Engineer: The target is the Enterococcus [ribosomal protein bS18]-alanine N-acetyltransferase: MSDFKIKEKNDYNLTELADSLYNLAEAAYQTGSPWKKEQYLTDLKNDLTHYFVIEEKEKIVAFLAYQKVVDEIEIANLAVHPTAQNKGYGGILMKLVDKVPKINQIFLEVRVRNFSAKNLYLAHGYEVISRRADYYQNPVEDALIMLKKVGPMQ

The starting minibinder is: MLEFYVNISMKDGFKKPFKVILGDDLGNVDLDAFEDALEYVNDLKDEVNYARAYIRYVEEDRKAVVSADADEIADFEKFYDIVSKALEEFLAQ

This is the structural model for those sequences.
């Protein structure tokens, strides 16, 4: 088993964490980070946002950013560094979100052409509930809106 | 505690959630704070895809949720009518 640790945003200096997450997302996404560099720090400082961060040998290799509003979660960003892919970190992050207390559903949005991410979400019990035209920019692309219901009666 | 949340989905994919307190109970709702929150979202109308608004009364663990798309947000009267109707229905329960 890989030797890894799970940390959260308040385990870090937020300015340094923002830089690390931006660089990780730049490496992980085919078209580069979905957020601008300064948006990582803005999101980290928001009281409604939360992060799971995976470290391998003191190096950040994956993260999931989510927002919790009442009993709903939106997954806002998810990245695994290319050198750490195929070690199950994406699945670990998804399972951690499932364990967040007092939630009943999890939403996310994904580019329609991001088949790898869509397949990860489908494997974890998400289903497509709608499609939004021209939702993403650079390039312009539709989004799939995906939902997972969570809770005692799942 | 009557809480009002809005999560704004920006056209660049970034999301901006925020919370506003509308009152200590259901009897004296701060409609100025409610309208100010919606005006803030409308001011971003050229940059938003949609918004999801939540009304929560903490003591009873009750909530209502309503969404508005970019066209609805851009027309403030329509946006206000959509979200205020959800608030009115929530308060009438």

Where do they meet?

Analyst: Three binder strands and nearby loops cover a mixed surface. The target offers nonpolar L48, V69 and V70, aromatic W35, F107 and Y135, and acidic D71, E72, E74 and E109. All structures and effects here are computed, with the interface assessed in predictions rather than measured.

Engineer: Taking this binder as the baseline, what about P to S at position 17 with K to G at position 63?

Analyst: P17 lies against target N46, L48 and Q67, while loop residue K63 forms salt bridges with D71 and E72. The pair is expected to hurt. S17 hydrogen-bonds to N46 and Q67 but leaves L48, and G63 has no charge to offer. Either loss could be responsible.

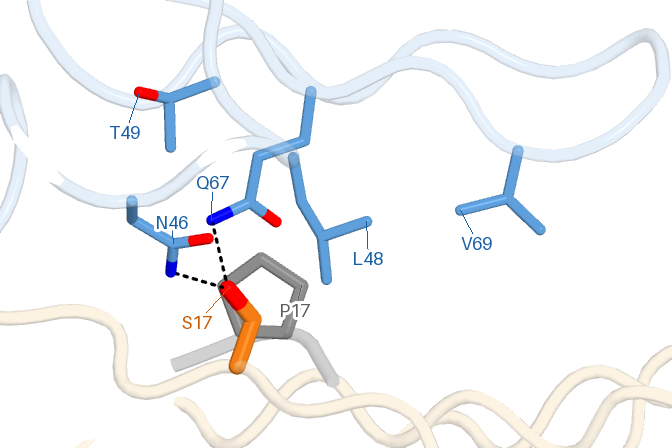
P to S at position 17 near target N46, L48 and Q67, with the old side chain gray, the new one orange and target residues blue. Each close-up shows one of several predicted models, with close polar atoms joined by dashes; the text goes by what most predictions agree on, which may be fewer bonds.

Engineer: And Y to P at position 50?

Analyst: Y50, in the third strand, hydrogen-bonds to target E109 and rests against R132 and Y135. The substitution is predicted to destabilize the complex greatly, leaving no reliable pose. Proline probably disrupts the strand as well as removing those contacts.

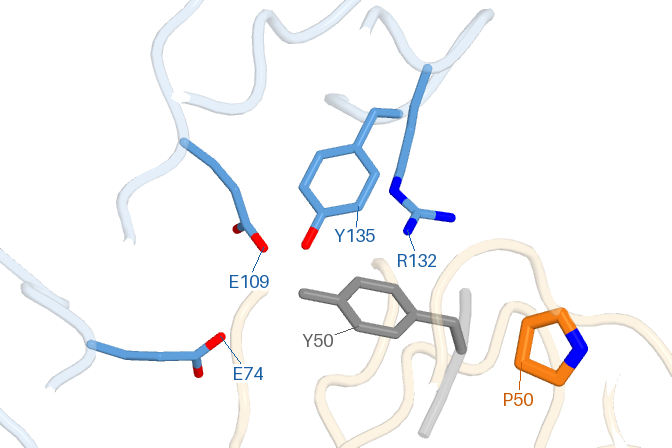
Y to P at position 50, overlaid on the baseline pose near target E109, R132 and Y135.

Engineer: What does F to Y at position 14 do?

Analyst: F14, in the second strand, nestles among target W35, Q39, T42 and D43. The modelled interface deteriorates. Y14 loses T42, suggesting that the added hydroxyl fits poorly and shifts the ring.

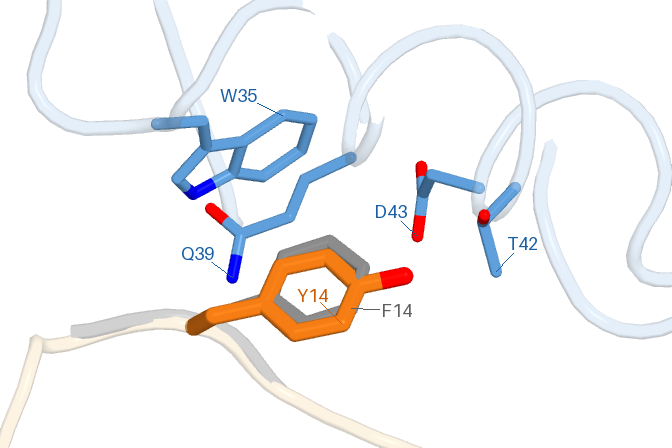
F to Y at position 14 among target W35, Q39, T42 and D43.

Engineer: Suppose we combine K to R at position 15 with Y to V at position 50?

Analyst: K15 pairs with target E74 and E109, and its backbone bonds to Q67. Y50 also reaches E109. This mutant is expected to hurt badly, and its placement is uncertain. Arginine keeps the charge, but losing the ring at 50 could suffice, so arginine's own effect is unknown.

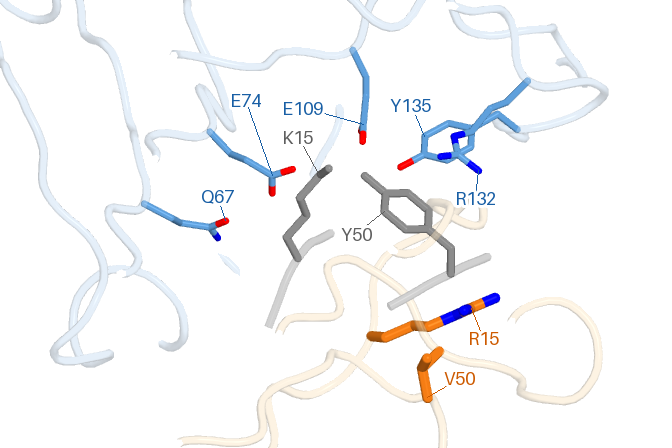
K to R at position 15 and Y to V at position 50, overlaid on the baseline pose near target E74, E109 and Y135.

Engineer: How about Y to M at position 54?

Analyst: Y54, in the third strand, covers target V69 and E72 and hydrogen-bonds to the latter. The modelled interface is about as good as before. M54 lies against V69, V70 and E72, so nonpolar bulk may matter more than the hydrogen bond. The baseline keeps tyrosine.

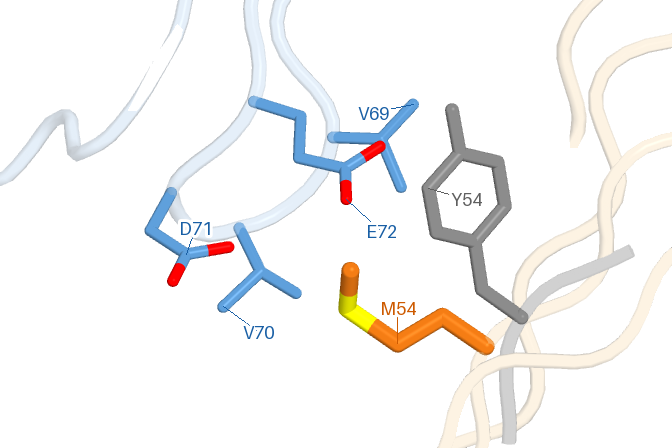
Y to M at position 54 beside target V69, V70 and E72.

Engineer: What about K to P at position 15 and P to E at position 17?

Analyst: These residues hold the second strand to target Q67 and N46 through backbone hydrogen bonds. The mutant is predicted to destabilize the complex severely, with no dependable pose. Proline at 15 lacks a backbone NH, and glutamate would put charge beside nonpolar L48. Both are plausible causes.

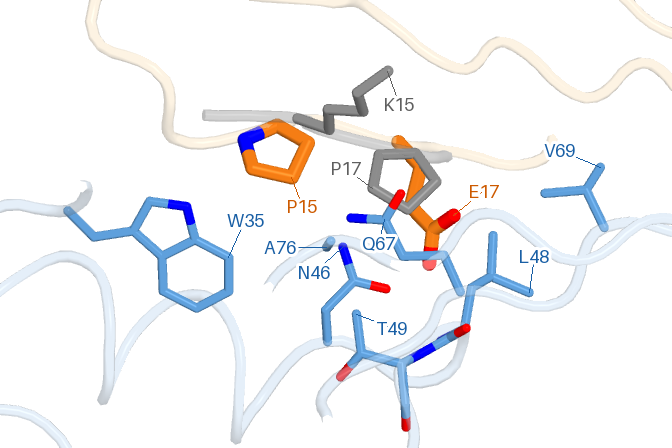
K to P at position 15 and P to E at position 17, overlaid on the baseline pose near target N46, L48 and Q67.

Engineer: And K to V at position 19 with Y to A at position 54?

Analyst: K19 only grazes target L48, while Y54 covers V69 and E72. Together the substitutions are expected to hurt. V19 settles against L48, but A54 makes no lasting contact. Since methionine is tolerated at 54, lost bulk is the likelier explanation.

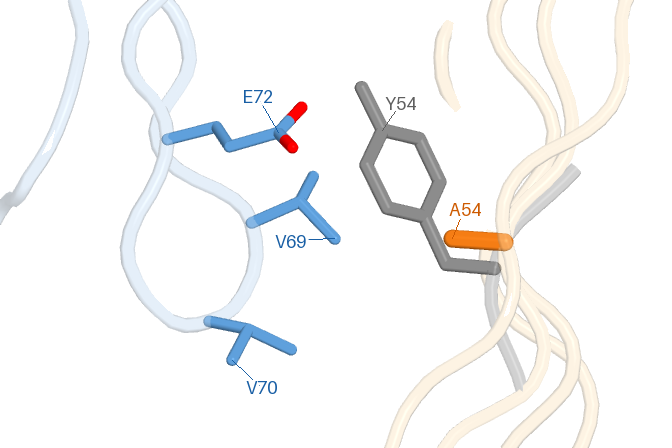
Y to A at position 54 near target V69, V70 and E72.

Engineer: What happens with N to R at position 7 and N to H at position 49?

Analyst: N7, in the first strand, hydrogen-bonds to target Q67 and E74. N49 touches Y135 and bonds to its backbone. The modelled interface improves, and this mutant becomes the baseline. R7 forms a salt bridge with E74 and lies along V69 and F107, while H49 stays against Y135. A long, positive side chain seems suited to this acidic and nonpolar patch, though neither substitution is tested alone.

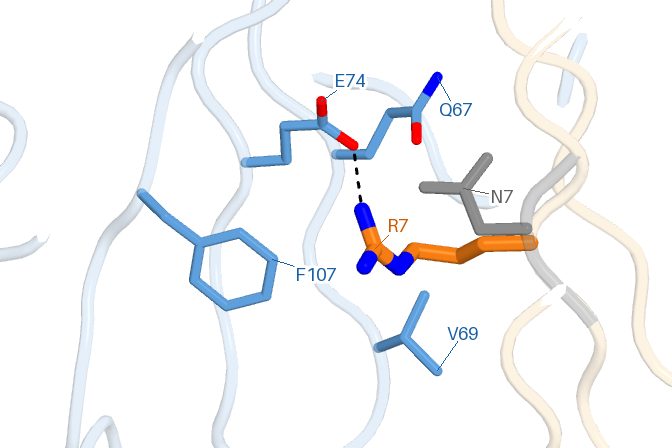
N to R at position 7 among target Q67, V69, E74 and F107.

Engineer: From there, G to A at position 13?

Analyst: G13, in the second strand, just brushes target W35. Alanine is expected to hurt greatly, and no trustworthy pose emerges. So light a contact doesn't explain that. Perhaps there is no room for a methyl group, or the backbone needs a shape that favors glycine.

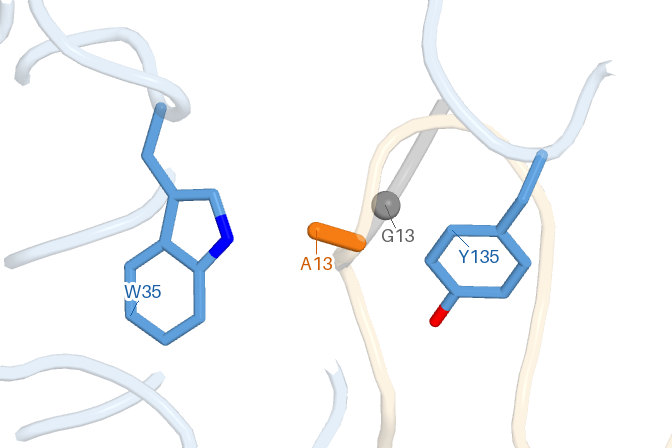
G to A at position 13, overlaid on the baseline pose near target W35 and Y135.

Engineer: And Y to W at position 54?

Analyst: In this baseline Y54 touches target V69, V70 and E72, still bonding to E72. The predicted stability is essentially unchanged, so tyrosine stays. W54 covers the same residues without the hydrogen bond, again suggesting that coverage is what counts.

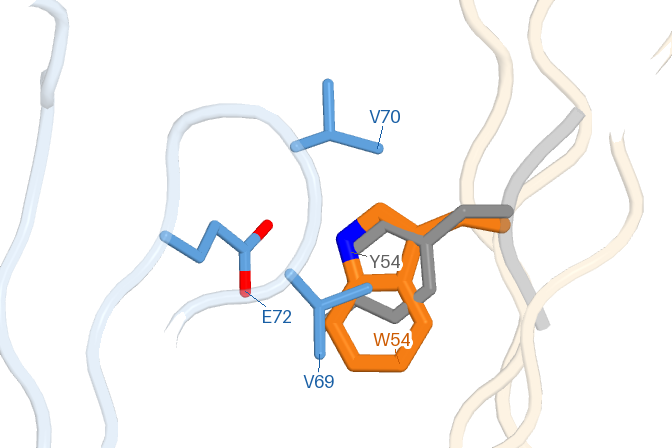
Y to W at position 54 against target V69, V70 and E72.

Engineer: What of K to N at position 15 with K to F at position 19?

Analyst: K15 bridges target E74 and E109 and here also bonds to Y135. K19 hardly reaches L48. The modelled interface deteriorates sharply. F19 gains contact with L48, and N15 hydrogen-bonds to Q67 and E74, but the salt bridges from 15 vanish. Lost charge is the likely cost, although F19 may contribute.

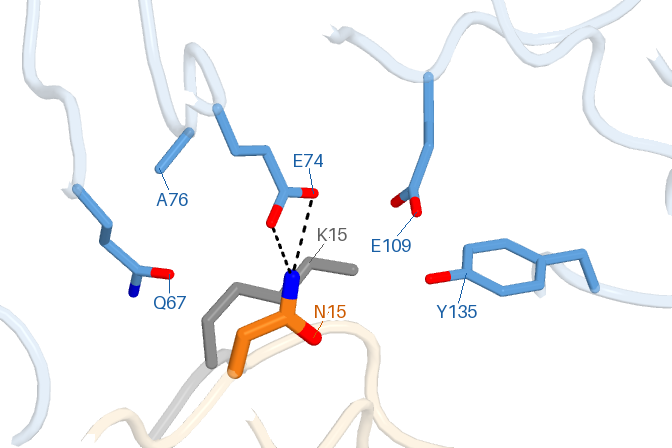
K to N at position 15 near target Q67, E74 and E109.

Engineer: How does F to H at position 14 fare with F to M at position 18?

Analyst: F14 sits between target W35 and the helix bearing Q39, T42 and D43, while F18 skims L48. The pair is predicted to destabilize the complex markedly. H14 bonds to D43 but loses T42, and M18 remains peripheral. As with tyrosine, a more polar ring seems unsuitable at 14, though M18 could also disturb the binder's fold.

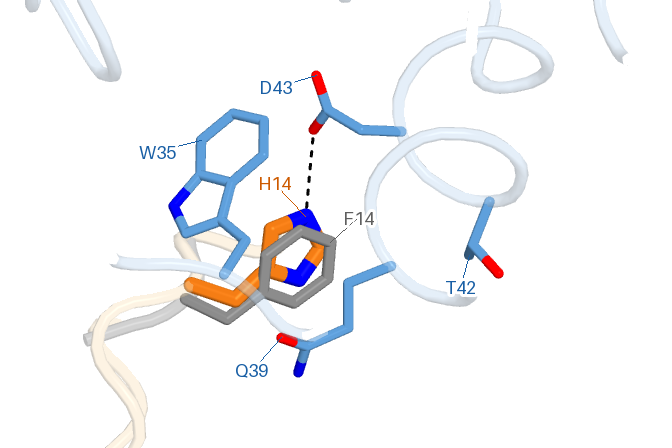
F to H at position 14 among target W35, Q39, T42 and D43.

Engineer: What about P to V at position 17?

Analyst: P17 contacts target N46, L48 and Q67, with a backbone bond to N46. Valine is predicted to stabilize the complex and joins the baseline. V17 keeps that bond and the packing against L48 and Q67, while binder K15 gains contact with target A76 and loses its bond to Y135. Valine probably suits a strand better than proline while staying nonpolar, unlike serine or glutamate.

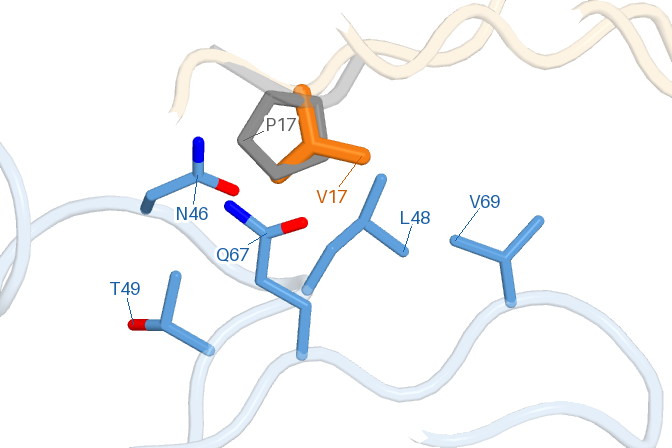
P to V at position 17 beside target N46, L48 and Q67.

Engineer: And Y to I at position 5 with M to S at position 10?

Analyst: Both lie in the first strand. Y5 spans target L48, V69 and V70, whereas M10 has no stable contact. This mutant is expected to hurt substantially. I5 reaches only V69, and S10 stays off the target. Reduced coverage may explain it, but serine could also weaken the fold.

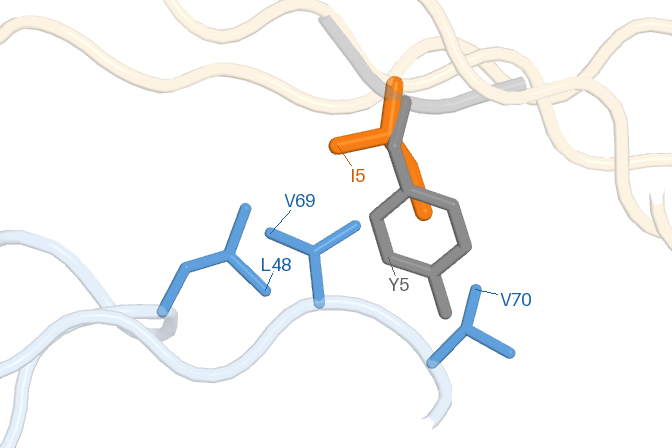
Y to I at position 5 near target L48, V69 and V70.

Engineer: What about D to Y at position 12 and Y to D at position 54?

Analyst: Loop residue D12 hydrogen-bonds to target Q39, and Y54 covers V69, V70 and E72. The modelled interface deteriorates greatly. Y12 keeps the Q39 bond, but D54 puts negative charge near E72, and binder R7 switches its salt bridge from E74 to E72. Repulsion and lost bulk at 54 are likely causes, though Y12's share is unknown.

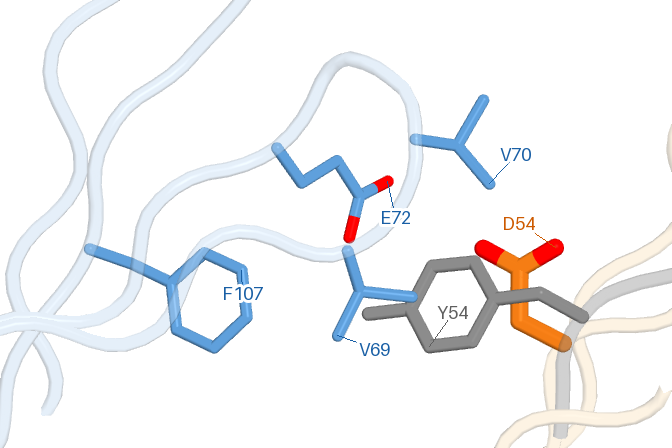
Y to D at position 54 near target V69, V70 and E72.

Engineer: Which design comes out best overall?

Analyst: The one carrying N to R at position 7, P to V at position 17 and N to H at position 49. Its modelled interface is confident and greatly improved over the start: MLEFYVRISMKDGFKKVFKVILGDDLGNVDLDAFEDALEYVNDLKDEVHYARAYIRYVEEDRKAVVSADADEIADFEKFYDIVSKALEEFLAQ

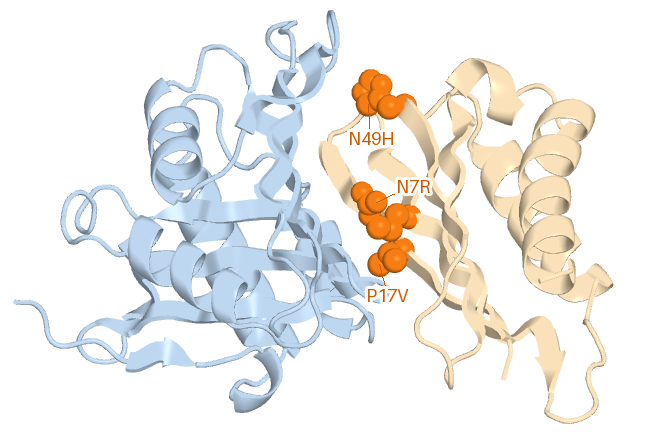
The final complex, with the target pale blue, the binder pale orange and the substituted side chains as orange spheres.

Engineer: So what does this target want from a binder?

Analyst: The predictions favor positive side chains facing its acidic residues: R7 at E74, K15 at E74 and E109, and probably K63 at D71 and E72. They favor nonpolar coverage of L48, V69 and V70, from Y5, V17 and a large residue at 54, where tyrosine, methionine and tryptophan serve comparably. F14 belongs beside W35 and T42, with glycine at 13, whose backbone bonds to W35 in the final model. Y50 bonds to E109, and H49 rests on Y135.

They argue against proline at 50 or 15, alanine at 13 and polar rings at 14. With less certainty, because those substitutions come in pairs, they also disfavor a polar residue at 17, an uncharged one at 15, a smaller one at 5, and a tiny or acidic one at 54.